# Variants of a nanobody against a Cellvibrio protein

The target is the regulator of ribonuclease activity B domain-containing protein from Cellvibrio.

Target sequence: MEFPNDDDGGLLQMLHEHGIDLTAPMDLEFGVHCPDEATALQIETALQAAGYKAHALYDEGDLEEGEVMTAENEESWPFWAVVVFINMVPEYHEIQRIQAHLNELAGPLGGKSDGWGAVIE

Starting nanobody, numbered sequentially along the chain: QGQLVESGGGLVQPGGSLRLSCADAGSGFEDDSLAWYRQAPGKERELVARIWSSGRTKYADFVKGRFTISRDNAKSTLYLQMNSLKPEDTAMYYCARFIRGGHFIIFYWGQGTRVTVSA

All structures and binding effects here are computed rather than measured, and may be mistaken.

## 1. F104→I

The takeaway for F104→I, in CDR3, is that predicted binding deteriorates. Neither this variant nor the starting design, our first reference, settles into a reliable pose, so there are no contacts to explain why.

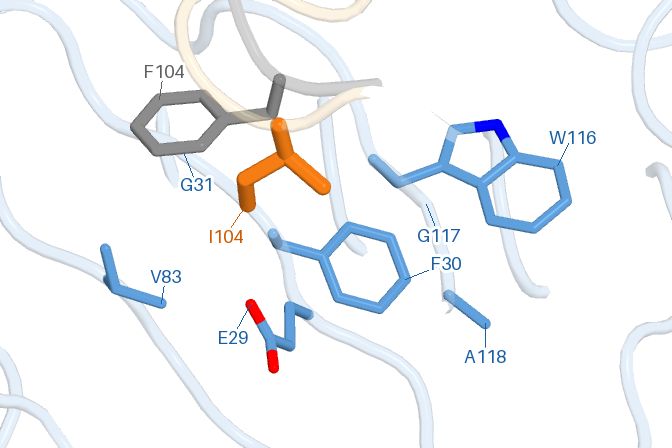
F104→I, with the old side chain gray, the new one orange, and target residues including G31, V83 and W116 blue. Dashes in these pictures mark polar contacts in a single prediction; the discussion ignores those that don't recur across predictions.

## 2. R56→Q and I105→S

Following R56→Q in CDR2 and I105→S in CDR3, the nanobody is expected to bind less tightly. Its placement remains uncertain, and we cannot separate the two swaps. The start stays as the reference.

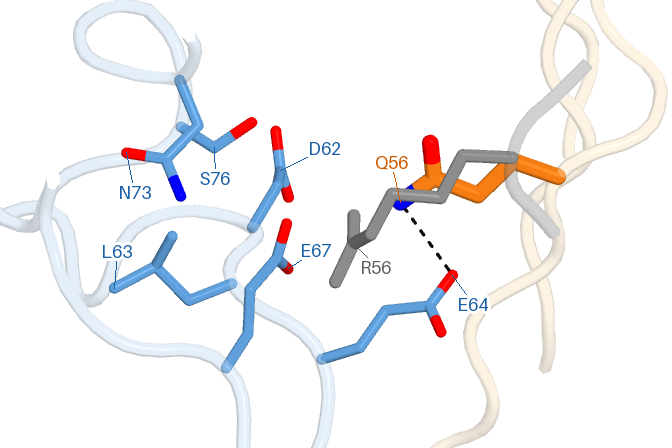
R56→Q beside target D62, E67 and S76.

## 3. G101→S and I105→S

With G101→S and I105→S, both in CDR3, modelled engagement with the target intensifies, and a credible pose appears. Binder S101 rests against target helix residue L11 and hydrogen-bonds to the backbone of target W116, while binder S105 pairs backbone to backbone with target strand residue A118.

Serine offers a hydroxyl that glycine lacks, which may help anchor the loop, though either swap could be responsible. Both enter the new reference.

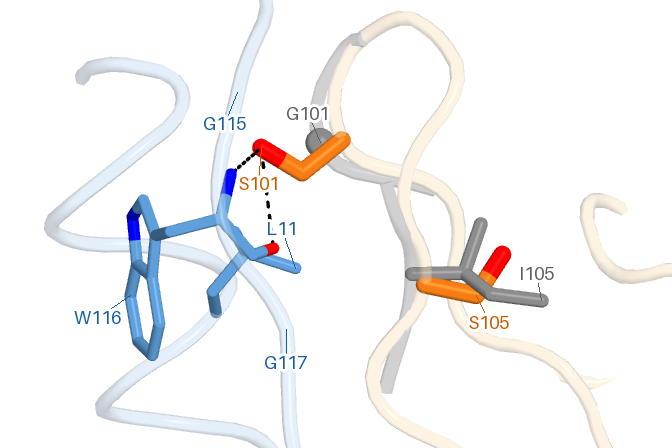
G101→S and I105→S with target L11, G115, W116 and G117.

## 4. R56→Q and R100→H

In the prediction, the form carrying R56→Q and the CDR3 swap R100→H performs far worse than the reference. Binder R56 normally makes a salt bridge to target E67 and hydrogen bonds to target S76 and the D62 backbone, while binder R100 pairs with target E75. Without them no dependable pose emerges, plausibly because glutamine and a mostly neutral histidine poorly complement this acidic surface.

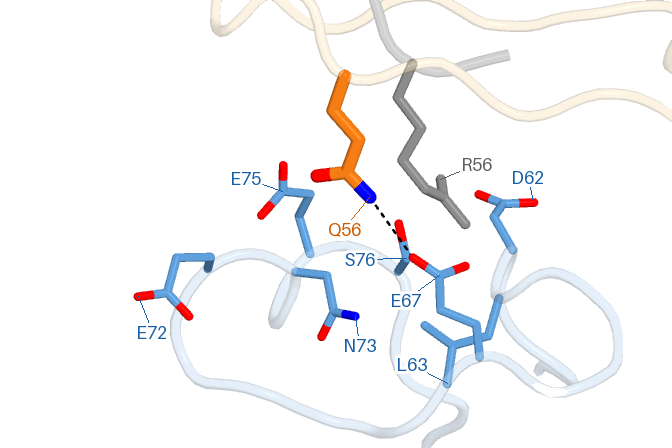
R56→Q among target D62, E67, E75 and S76.

## 5. S101→Y and H103→R

Against the reference, S101→Y with H103→R is predicted to make a much poorer binder. The swaps remove the small serine beside target L11 and a CDR3 histidine that lies against target H33 and F79 and hydrogen-bonds to target D114. Larger side chains may crowd these sites, but the new pose is too uncertain to tell.

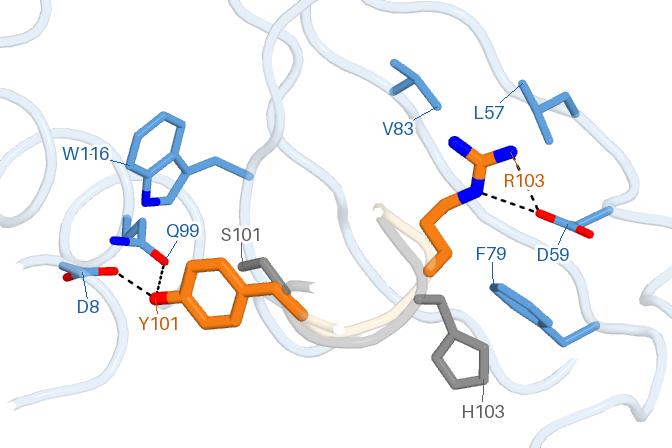
S101→Y and H103→R with target D8, D59, F79 and W116.

## 6. W52→F and R100→F

The model suggests that W52→F in CDR2, together with R100→F, leaves affinity about where it was. Binder F52 keeps the tryptophan's packing against target D62 and E75. Binder F100 gives up the salt bridge to target E75 and only grazes target L11, so that bridge appears dispensable here. Neither swap is kept.

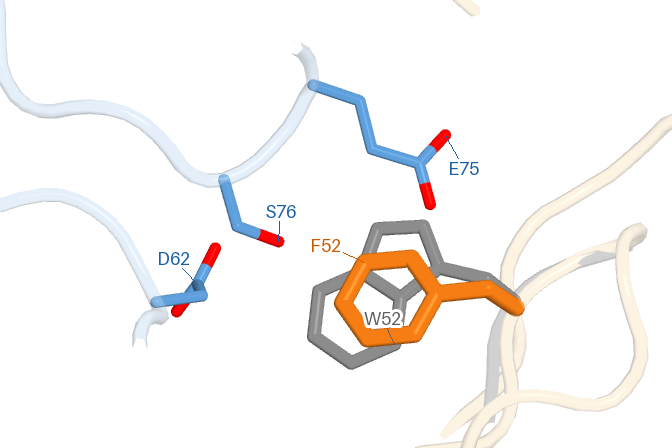
W52→F next to target D62, E75 and S76.

## 7. I99→V and F107→V

For the CDR3 swaps I99→V and F107→V, the upshot is that computed binding improves greatly. Binder V99 still touches target M14. Binder V107 retains the backbone hydrogen bonds to target A118 and I120 but loses the ring's contact with target V119. Next door, binder Y108 gains a hydrogen bond to the backbone of target L15.

Smaller side chains may let the loop seat better, although neither swap is tested alone. This variant becomes the reference.

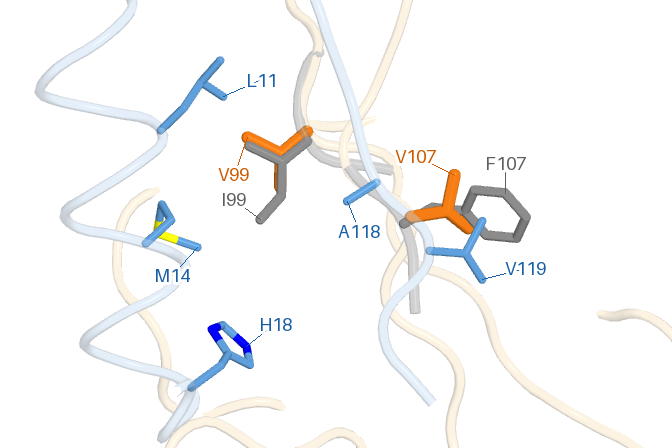
I99→V and F107→V with target L11, M14, A118 and V119.

## 8. V107→E

After V107→E, the nanobody is expected to bind more tightly. The backbone pairing with target A118 and I120 persists, and the longer side chain reaches target V119. Phenylalanine also touches that valine, and the glutamate makes no salt bridge, so the contacts explain the gain only partly. Perhaps a flexible, polar-tipped residue suits this strand edge. E107 joins the reference.

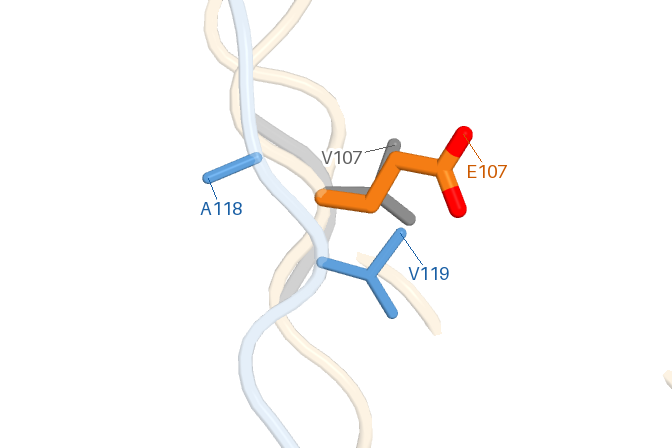
V107→E alongside target A118 and V119.

## 9. S101→G and H103→R

With S101→G and H103→R, predicted engagement fades. Glycine loses the serine's hold on target L11, G115 and W116. Arginine stays against target F79 and finds a salt bridge with target D59, but abandons target H33 and D114. Binder contacts elsewhere on the target helix also shift. The new charge pair apparently cannot cover the losses, and the reference stands.

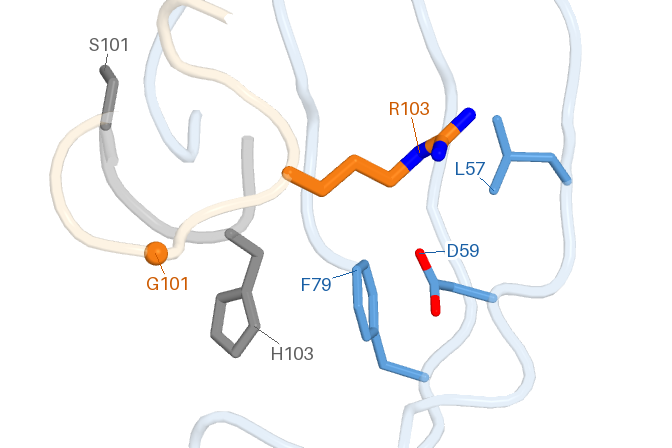
S101→G and H103→R near target L57, D59 and F79, with the old binder laid onto the new pose.

## 10. T57→K

The T57→K form, altered in CDR2, performs worse than the reference in the model. Threonine and lysine both merely brush target E64, so the contacts do not account for the drop. Placing a positive charge near an acid evidently does not guarantee a salt bridge.

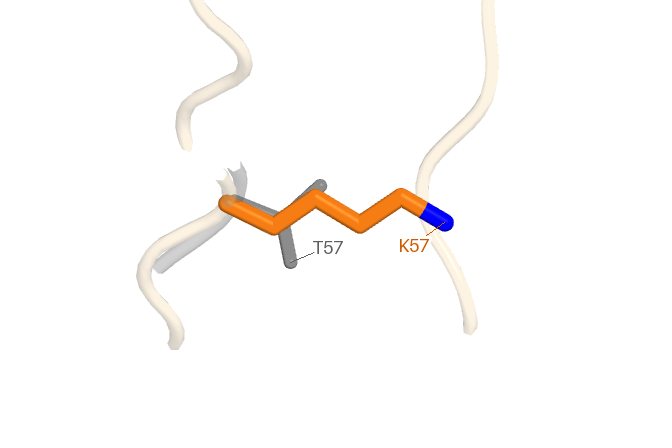
T57→K, with no target residue close enough to be drawn.

## 11. F104→W

F104→W is predicted to leave binding essentially unchanged. The phenylalanine sits on target strand residues G31, V83 and W116. Tryptophan keeps these, spreads onto target E29, F79 and A81, and hydrogen-bonds to that glutamate, while binder H103 loses one backbone hydrogen bond to target D114. The site seems to accept a larger ring without rewarding it, and phenylalanine stays.

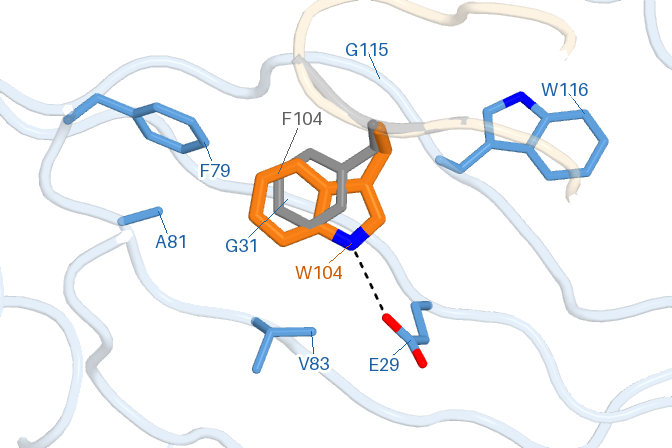
F104→W with target E29, G31, F79, V83 and W116.

## 12. S101→L

The model puts affinity after S101→L far lower than before. Leucine still contacts target L11 and G115 and adds target D7, but has no hydroxyl for the target's W116 backbone. Binder D24, S27 and R97 also lose contacts with the target helix. This single swap suggests that the position needs something small and polar.

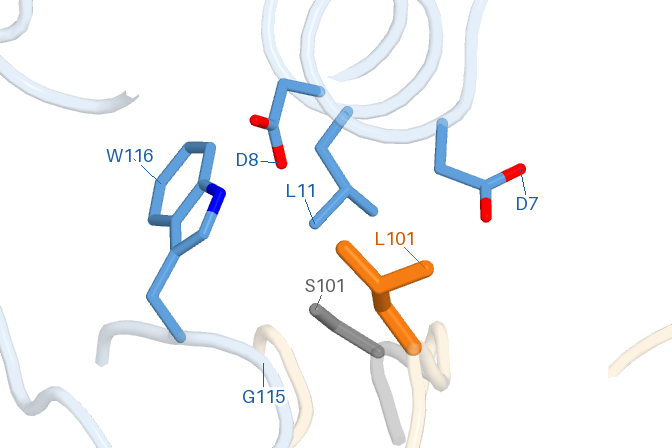
S101→L amid target D7, L11, G115 and W116.

## 13. G26→R and Y108→I

The verdict on G26→R in CDR1 with Y108→I in CDR3 is that predicted binding holds steady. Where glycine hardly reaches the helix, arginine lies along target E17 and H18 and hydrogen-bonds to the former's backbone. Isoleucine keeps target H18 but sheds the tyrosine's contacts with target M14, L15 and I120. A gain may be cancelling a loss, and neither swap is carried forward.

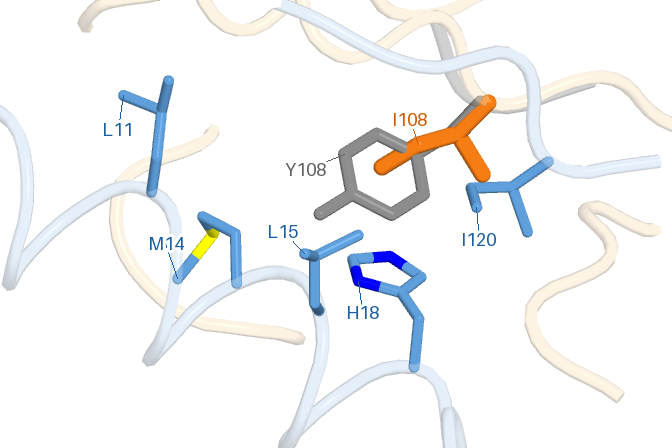
Y108→I with target M14, L15, H18 and I120.

## 14. V99→Y and G102→R

Following the CDR3 swaps V99→Y and G102→R, binding is expected to be much weaker. Tyrosine adds target M14 to the valine's current contact with target L11, and arginine, like the glycine it replaces, scarcely meets the target. Meanwhile binder R97 loses target M14, and binder R100 loses target E75. The added bulk, or the loss of glycine's flexibility, may distort the loop.

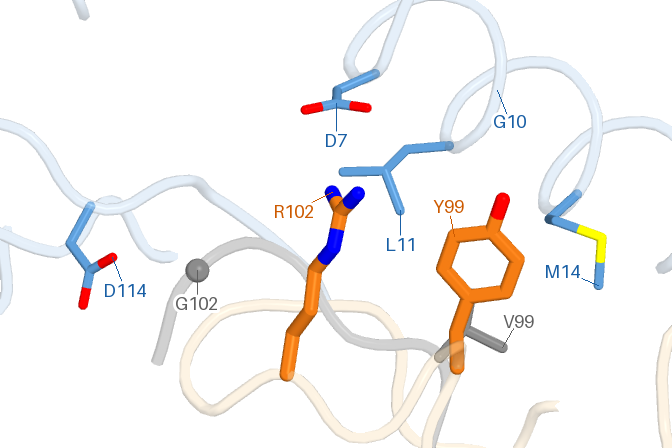
V99→Y and G102→R with target D7, L11, M14 and D114.

## 15. V99→Y and H103→R

When V99→Y is paired with H103→R, modelled engagement falls sharply. Tyrosine again touches target L11 and M14. Arginine reaches the backbones of target E74 and W77, but loses target H33 and part of the histidine's hydrogen bonding to target D114. Binder D24 and S27 also lose bonds to the target helix. Both swaps recur in weaker predicted binders, yet never alone, so either could be at fault.

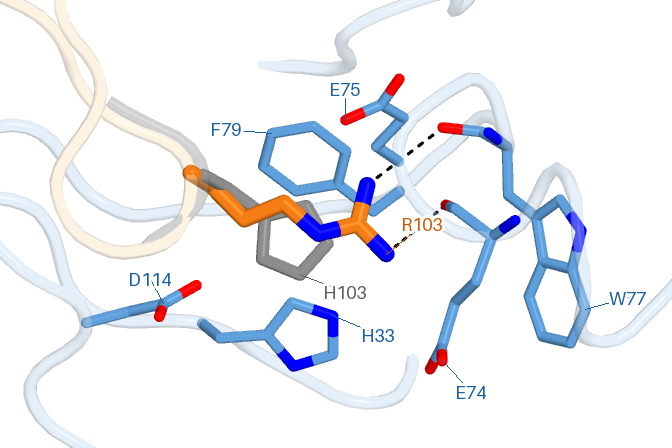
H103→R among target H33, E74, W77, F79 and D114.

## 16. W52→Y and R56→K

The form with W52→Y and R56→K is computed to perform worse than the reference. Lysine reproduces the arginine's contacts. Tyrosine moves the hydrogen bond from target E75 to target D62 and stops packing against the latter, while binder K58 and R97 slip off target E64 and M14, respectively. These conservative swaps may loosen the fit, though the cause is unclear.

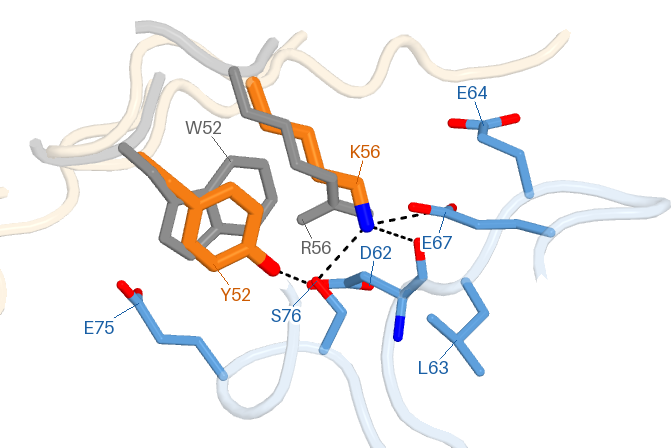
W52→Y and R56→K with target D62, E64, E67 and E75.

## 17. G26→Y and S101→T

G26→Y with S101→T is predicted to yield a far poorer binder than the reference. Tyrosine gains packing against target E17 and H18, although binder S27 loses its backbone bond to that glutamate. Threonine keeps target L11 but misses target G115 and the W116 hydrogen bond. Its extra methyl may misplace the hydroxyl, consistent with the leucine result, but the tyrosine could also contribute.

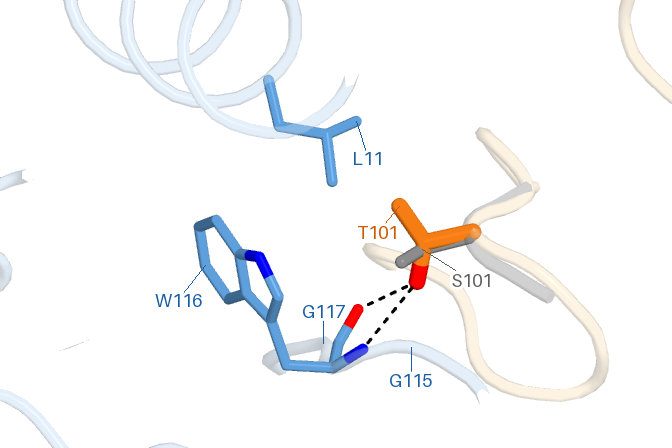
S101→T beside target L11, G115 and W116.

## The best design and what the target wants

Variant 8 ranks best overall, carrying I99→V, G101→S, I105→S and F107→E. It has a confidently modelled interface and is predicted to bind far better than the start.

Final sequence: QGQLVESGGGLVQPGGSLRLSCADAGSGFEDDSLAWYRQAPGKERELVARIWSSGRTKYADFVKGRFTISRDNAKSTLYLQMNSLKPEDTAMYYCARFVRSGHFSIEYWGQGTRVTVSA

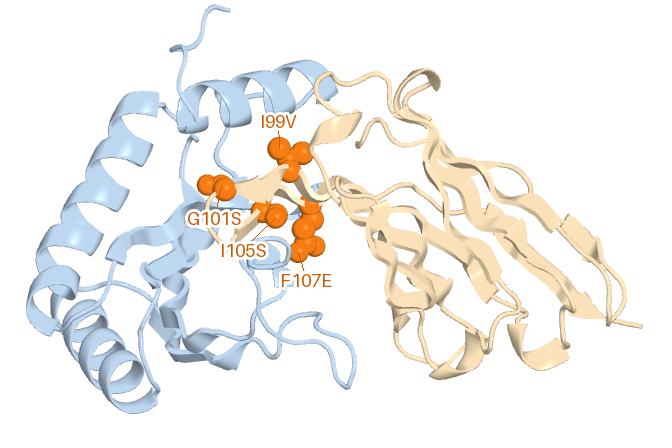
The final complex, with the target pale blue, the binder pale orange and the side chains that differ from the start as orange spheres.

The predictions favor a CDR3 that pairs its backbone with the target strand at D114, A118 and I120, while binder I106 and Y108 cover the neighboring helix. The clearest side-chain preference is serine at binder position 101, small and able to bond to the target's W116 backbone. Binder position 104 suits an aromatic ring, and 107 does better with glutamate than valine. Valine at 99, histidine at 103 and serine at 105 are supported only by paired swaps.

In CDR2, the predictions favor an aromatic at 52, tryptophan or perhaps phenylalanine, and arginine at 56, facing the target's acidic D62, E67 and E75. They discourage bulk at binder position 101, and probably at 99, 102 and 103. Despite the target's acidity, the predictions also give no support to adding positive charge indiscriminately, and a design with more contacts is not always predicted to bind more tightly.